Engineer: How does a minibinder grip a surface that mixes acidic side chains, aromatic rings and exposed backbone? The target is a DUF2489 domain-containing protein from Methylovulum psychrotolerans.

Target: MANEQEMSATRQRVASVAQAMLSGELAFLEGVFELAELSHDPALARHDAGLRLFVVMASELDGLPIGPARQYWSKAALLRHQPSIEAATVWARGLSAEALRNLVARFGGNGVCGLDDG

Starting binder: SNYPEQKYELFLALEETVKMEDVVSALEEKLEAKITASMRKPKFGDPVVDMTLTTNKADREEIIRATSKDFGVGISKKRVVN

Folding the sequences together gives this model.
Amino acid sequence: MANEQEMSATRQRVASVAQAMLSGELAFLEGVFELAELSHDPALARHDAGLRLFVVMASELDGLPIGPARQYWSKAALLRHQPSIEAATVWARGLSAEALRNLVARFGGNGVCGLDDG
Amino acid sequence: SNYPEQKYELFLALEETVKMEDVVSALEEKLEAKITASMRKPKFGDPVVDMTLTTNKADREEIIRATSKDFGVGISKKRVVN
Repeated sequence: MANEQEMSATRQRVASVAQAMLSGELAFLEGVFELAELSHDPALARHDAGLRLFVVMASELDGLPIGPARQYWSKAALLRHQPSIEAATVWARGLSAEALRNLVARFGGNGVCGLDDG
Repeated sequence: SNYPEQKYELFLALEETVKMEDVVSALEEKLEAKITASMRKPKFGDPVVDMTLTTNKADREEIIRATSKDFGVGISKKRVVN
């Protein structure tokens, strides 16, 4: 069970990841996996519809060497999968851009300037 | 040496010529593990084995080493479930 402070921090993390995916500061497919992992955090609703999309997307990407998992793949396998990684990125952006904007809106609110809503 | 019994979730990307049953049998024997596994074909990349592995004979690093080296393809994702 998460307390109110943990719930706030997790919500901010969701917004931060979503913002970084939209801005390009975070590699898009790594962001998909991070949001899918955050969906399992007990501080969030287990079946949040906006995060569920990323769980489903991540399940379609599990056959690719994405993020830290790349260390477990041979160089030949990394090279072989690069075109699929590029195609998957196009697919993922097209599928999730609106969901990302919605996550920022729902979970954001305390930016660097601190003037959201107020 | 022995460890506390732990449950691991692994997602293994296997080339199509590799049989899931061979992977499961080898890991069960090498790690003295109880394994539940199923294979799926994701939209992108290699076929994936969703594996739940329970053992008290190996730690996380030994499990990673056994899966990555013995089968020639990378682990796409793994998770420890305690």

Analyst: It needs to offer charge, hydrogen bonds and nonpolar packing together. All structures and outcomes here are unverified predictions, computed rather than measured.

Engineer: Does binding get worse or better with alanine 13 to threonine, lysine 43 to asparagine and serine 76 to tyrosine?

Analyst: Much worse, the prediction says. Thr13 keeps alanine's contacts, but the shorter Asn43, in a binder loop, loses target Trp91. On strand 4, Tyr76 drops serine's hydrogen bond to the backbone of target Asp62. Salt bridges to target Arg80 also disappear.

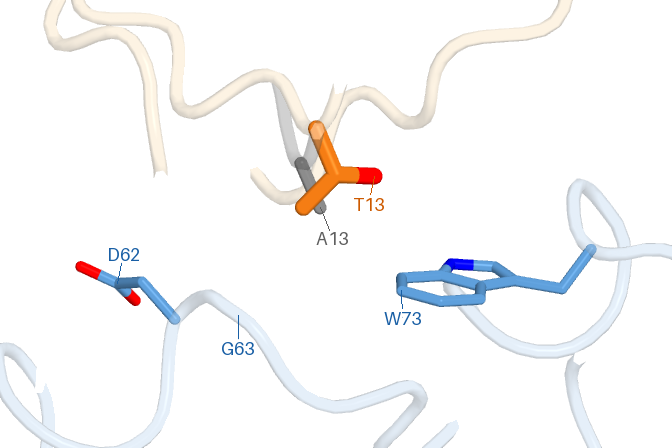
Alanine 13 to threonine beside Asp62, Gly63 and Trp73, with old side chain gray, new orange and target blue. These views use one predicted model apiece and draw its polar contacts as dashes; some don't hold up in repeat predictions, and the text doesn't count them.

Engineer: Do alanine 13 to arginine, lysine 43 to arginine, phenylalanine 44 to tyrosine and valine 48 to arginine leave binding unchanged?

Analyst: No, predicted binding falls sharply, with no reliable placement. The parent's Phe44 nestles against target Leu64, Ala87, Ala88 and Trp91, a nonpolar patch that may dislike a hydroxyl.

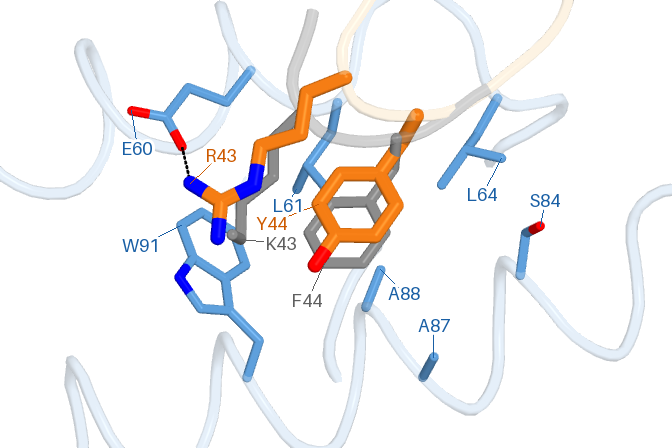
Phenylalanine 44 to tyrosine and lysine 43 to arginine near target Glu60, Leu64 and Trp91.

Engineer: Say we engineer in proline 42 to asparagine, lysine 43 to phenylalanine and glycine 74 to isoleucine. Gain, loss or no real change?

Analyst: A large predicted loss, leaving the docking uncertain. Pro42 and Lys43 both rest on target Glu60, and removing proline might loosen their loop.

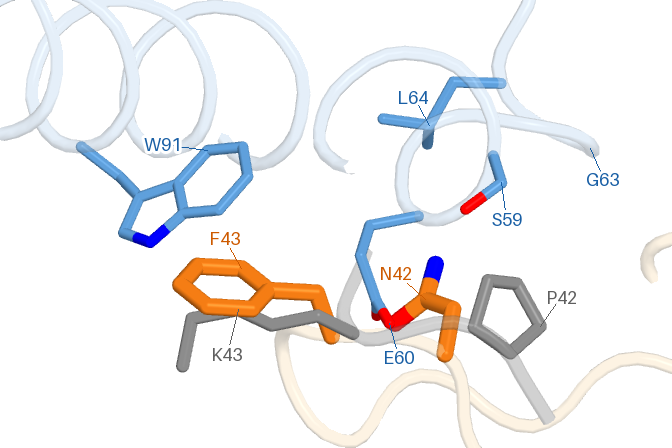
Lysine 43 to phenylalanine and proline 42 to asparagine near target Glu60 and Trp91.

Engineer: Worse or better with glutamate 5 to proline, phenylalanine 11 to lysine, lysine 43 to leucine and glycine 74 to serine?

Analyst: Better, most likely, so this becomes the parent. On strand 1, Lys11 adds a salt bridge to target Asp62, which phenylalanine only leaned on. Leu43 preserves lysine's contacts, Ser74 settles against target Trp73, and Pro5 makes no lasting contact. Binder Lys77 also pairs with target Glu37. No mutation alone can take the credit.

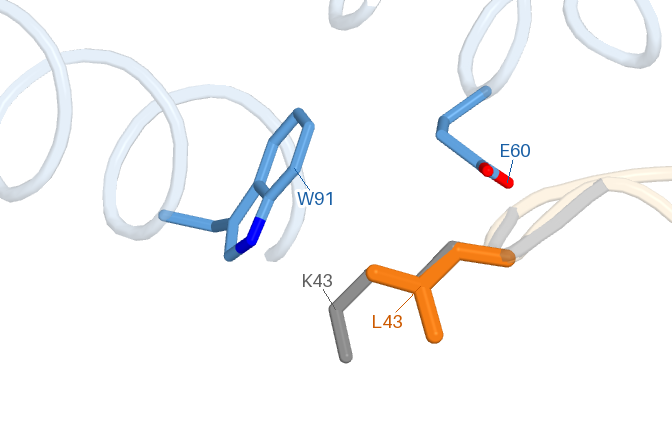
Lysine 43 to leucine beside target Glu60 and Trp91.

Engineer: Is binding unchanged by glutamate 15 to aspartate, proline 42 to alanine, serine 74 to alanine and serine 76 to isoleucine?

Analyst: No, it drops steeply in the model. Both alanines keep their packing, but the shorter Asp15 loses the salt bridge to target Arg80, and Ile76 has no hydroxyl for target Asp62's backbone.

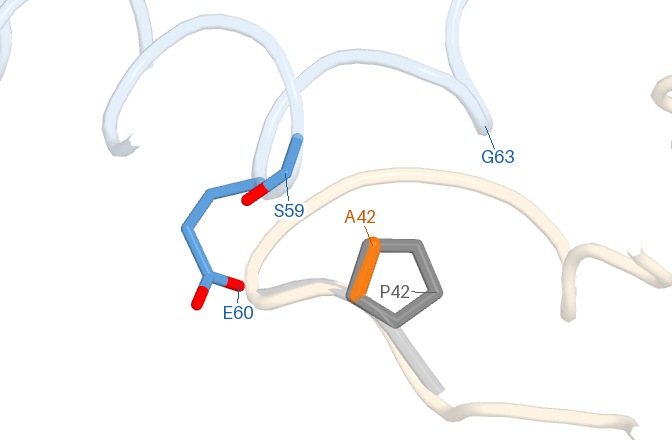
Proline 42 to alanine near target Ser59, Glu60 and Gly63.

Engineer: Say we make valine 48 to threonine, serine 76 to aspartate and lysine 77 to leucine. Gain or loss?

Analyst: A heavy predicted loss. Thr48 still touches target Asp62, but Asp76 cannot donate serine's hydrogen bond. Uncharged Leu77 trades the salt bridge with target Glu37 for packing on Tyr72.

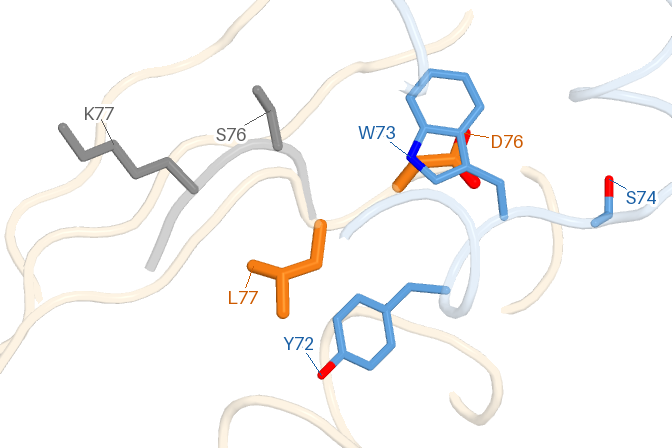
Serine 76 to aspartate and lysine 77 to leucine near target Tyr72 and Trp73, with the old binder overlaid on the new pose.

Engineer: Worse or better with lysine 11 to tyrosine, glutamate 15 to arginine, serine 74 to histidine and arginine 79 to proline?

Analyst: Worse, most likely. Tyr11 hydrogen-bonds to target Asp62, Arg15 and His74 turn to target Tyr72, and Pro79 meets target His40. These apparently cannot replace the lost salt bridges to Asp62, Arg80 and Glu37, or binder Ser76's hydrogen bond.

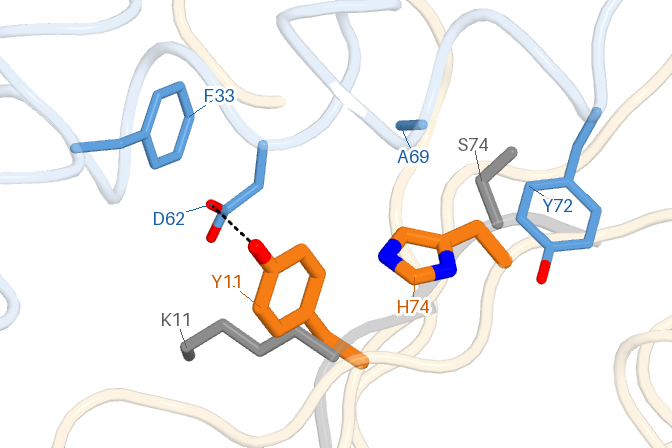
Serine 74 to histidine and lysine 11 to tyrosine near target Asp62 and Tyr72, with the old binder overlaid on the new pose.

Engineer: Do proline 42 to arginine, isoleucine 75 to valine and lysine 77 to leucine leave binding unchanged?

Analyst: No, computed binding goes far down. Arg42 hydrogen-bonds to target Ser59, but binder Phe44 and Asp46 lose their backbone pairing with target Glu60 and Gly63, suggesting a disturbed loop. Val75 gives up packing on target Tyr72, and Leu77 forfeits the salt bridge.

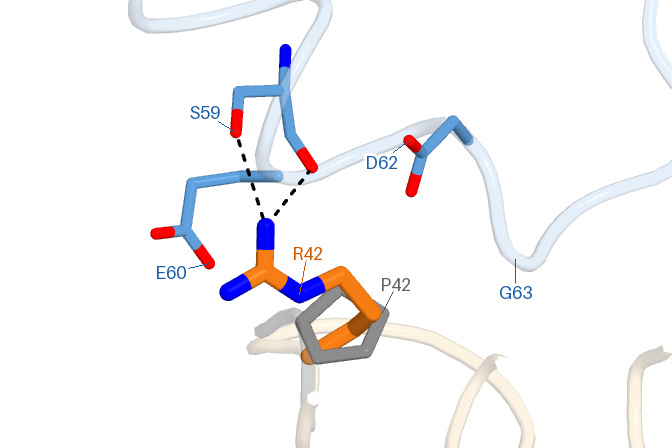
Proline 42 to arginine near target Ser59, Glu60 and Asp62.

Engineer: Suppose we introduce leucine 43 to lysine, aspartate 46 to leucine, serine 74 to tyrosine and isoleucine 75 to methionine. Gain, loss or neither?

Analyst: No real change is predicted, and the parent stays. Lys43, Tyr74 and Met75 retain their predecessors' partners. Leu46 swaps a hydrogen bond to target His81 for packing on His81 and Trp73. Its backbone still bonds to target Gly63, which may explain the tolerance.

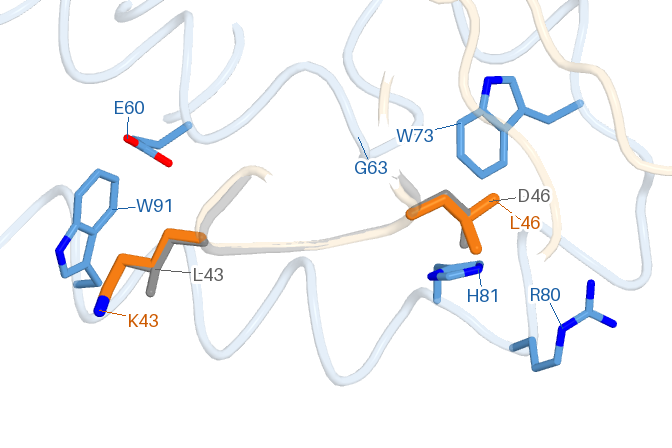
Aspartate 46 to leucine and leucine 43 to lysine near target Gly63, His81 and Trp91.

Engineer: Worse or better with glutamate 15 to tyrosine, phenylalanine 44 to tryptophan, glycine 45 to tyrosine and lysine 77 to arginine?

Analyst: Much worse, most likely, and no dependable complex emerges. Larger rings at 44 and 45 could crowd the loop against target Leu64, and Tyr15 lacks the charge to pair with target Arg80.

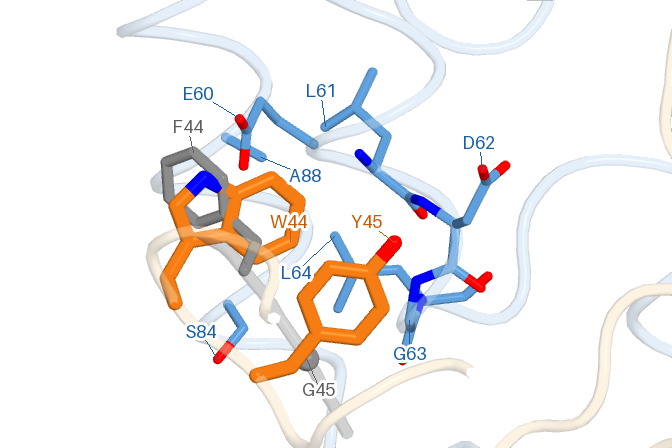
Phenylalanine 44 to tryptophan and glycine 45 to tyrosine near target Gly63 and Leu64, overlaid on the parent's pose.

Engineer: Is binding unchanged by aspartate 46 to arginine, serine 74 to isoleucine and lysine 77 to histidine?

Analyst: No, it is expected to weaken. Arg46 keeps the backbone bond and packs much as leucine did. Ile74 and His77 shift to target Tyr72, abandoning Trp73 and Glu37, while binder Ser76 loses its hydrogen bond. Strand 4 seems to slip.

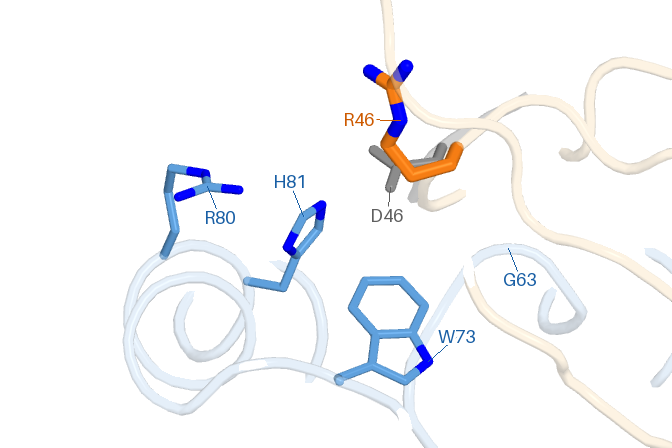
Aspartate 46 to arginine near target Trp73, Arg80 and His81.

Engineer: Say we make serine 38 to threonine, serine 68 to valine and phenylalanine 71 to leucine. Gain or loss?

Analyst: A predicted gain, making this the parent. Position 38 lies on strand 2 and the others on helix 2. None holds a contact with the target before or after, so contacts don't explain it.

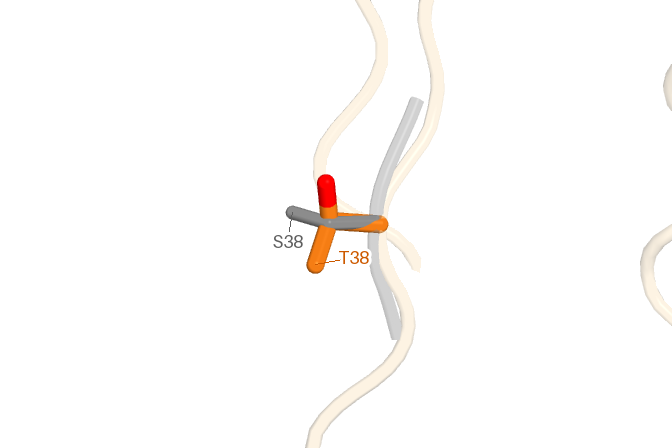
Serine 38 to threonine, with no target residue near enough to draw.

Engineer: Worse or better with alanine 13 to threonine, glutamate 15 to lysine, leucine 43 to phenylalanine and isoleucine 75 to leucine?

Analyst: Far worse, most likely, with no trustworthy pose. Lys15 could repel target Arg80, and Phe43 may fit poorly where leucine lies against target Glu60 and Trp91.

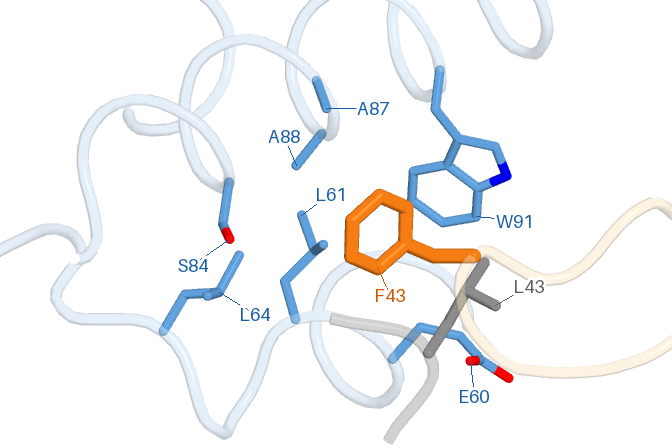
Leucine 43 to phenylalanine near target Glu60 and Trp91.

Engineer: Do alanine 13 to lysine, arginine 40 to valine, serine 74 to threonine and serine 76 to threonine leave binding unchanged?

Analyst: No, predicted binding plunges and the placement is unresolved. On strand 2, Arg40 pairs with target Asp62 and hydrogen-bonds to Ser59's backbone; valine's side chain can do neither.

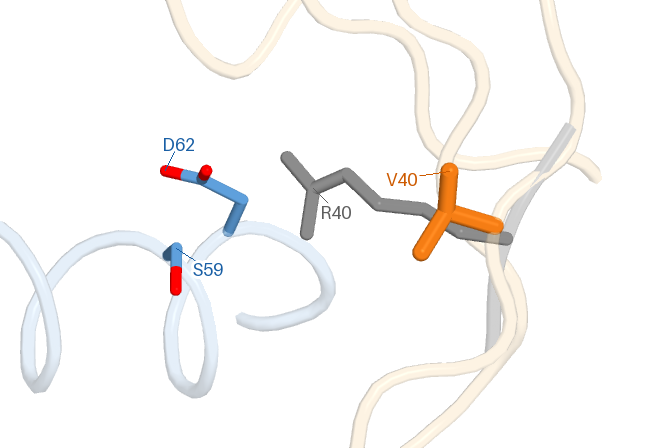
Arginine 40 to valine near target Ser59 and Asp62, overlaid on the parent's pose.

Engineer: Say we engineer in alanine 13 to aspartate, leucine 43 to glutamate, phenylalanine 44 to tyrosine and serine 76 to alanine. Gain or loss?

Analyst: A large predicted loss, without a credible complex. Glu43 would put acid beside target Glu60, Asp13 would put charge against target Trp73, and Ala76 lacks the bonding hydroxyl.

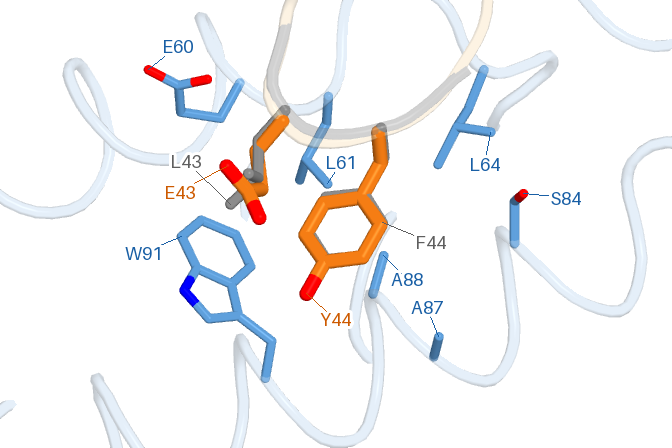
Phenylalanine 44 to tyrosine and leucine 43 to glutamate near target Glu60, Leu64 and Trp91.

Engineer: Worse or better with lysine 11 to glutamate, leucine 43 to alanine, valine 73 to tyrosine and serine 74 to alanine?

Analyst: Much worse, most likely. Glu11 brings like charge close to target Asp62, Ala43 no longer reaches target Trp91, and binder Lys77 loses its salt bridge. Tyr73 finds no steady partner, while Ala74 keeps serine's packing.

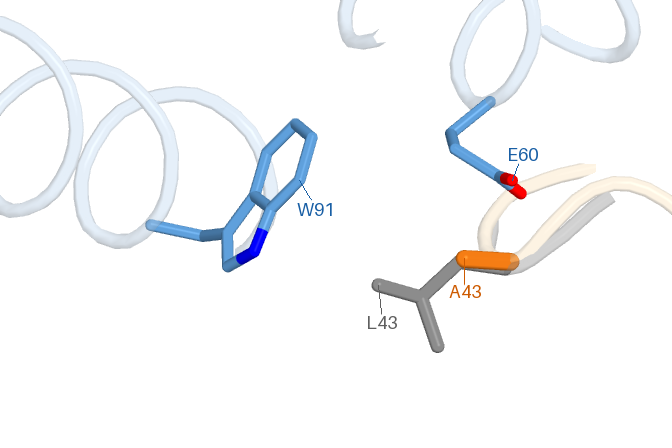
Leucine 43 to alanine beside target Glu60 and Trp91.

Engineer: Which design comes out best?

Analyst: The round twelve parent, which also carries round four's mutations. It is predicted to bind far better than the start, with a confidently modelled interface.

Final binder: SNYPPQKYELKLALEETVKMEDVVSALEEKLEAKITATMRKPLFGDPVVDMTLTTNKADREEIIRATVKDLGVSISKKRVVN

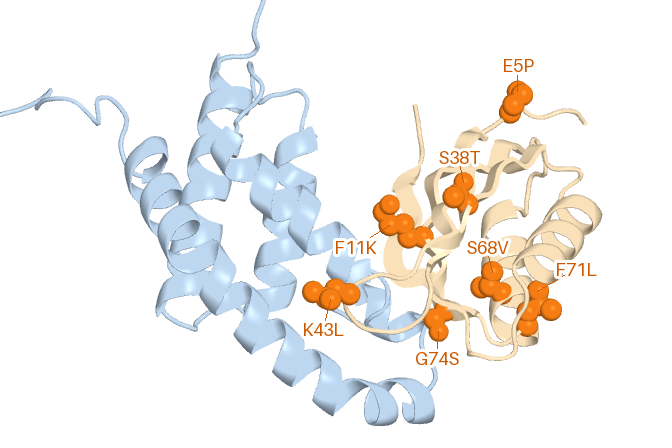
The final complex, target pale blue and binder pale orange, with changed side chains as orange spheres.

Engineer: What does this target want?

Analyst: The predictions favor a binder loop whose backbone bonds to target Glu60 and Gly63, with proline at 42, leucine or lysine at 43 reaching target Trp91, and phenylalanine at 44 on the nonpolar patch. Around target Asp62 they favor Arg40, Lys11 and Ser76's small hydrogen-bond donor. Binder Glu15 and Lys77 complement target Arg80 and Glu37, while positions 13, 74 and 75 pack on target Tyr72 or Trp73.

They argue against acids near target Glu60 or Asp62, bigger rings at 44, short side chains at 43 and replacing Ser76. Since mutations always come in groups, each preference remains an inference.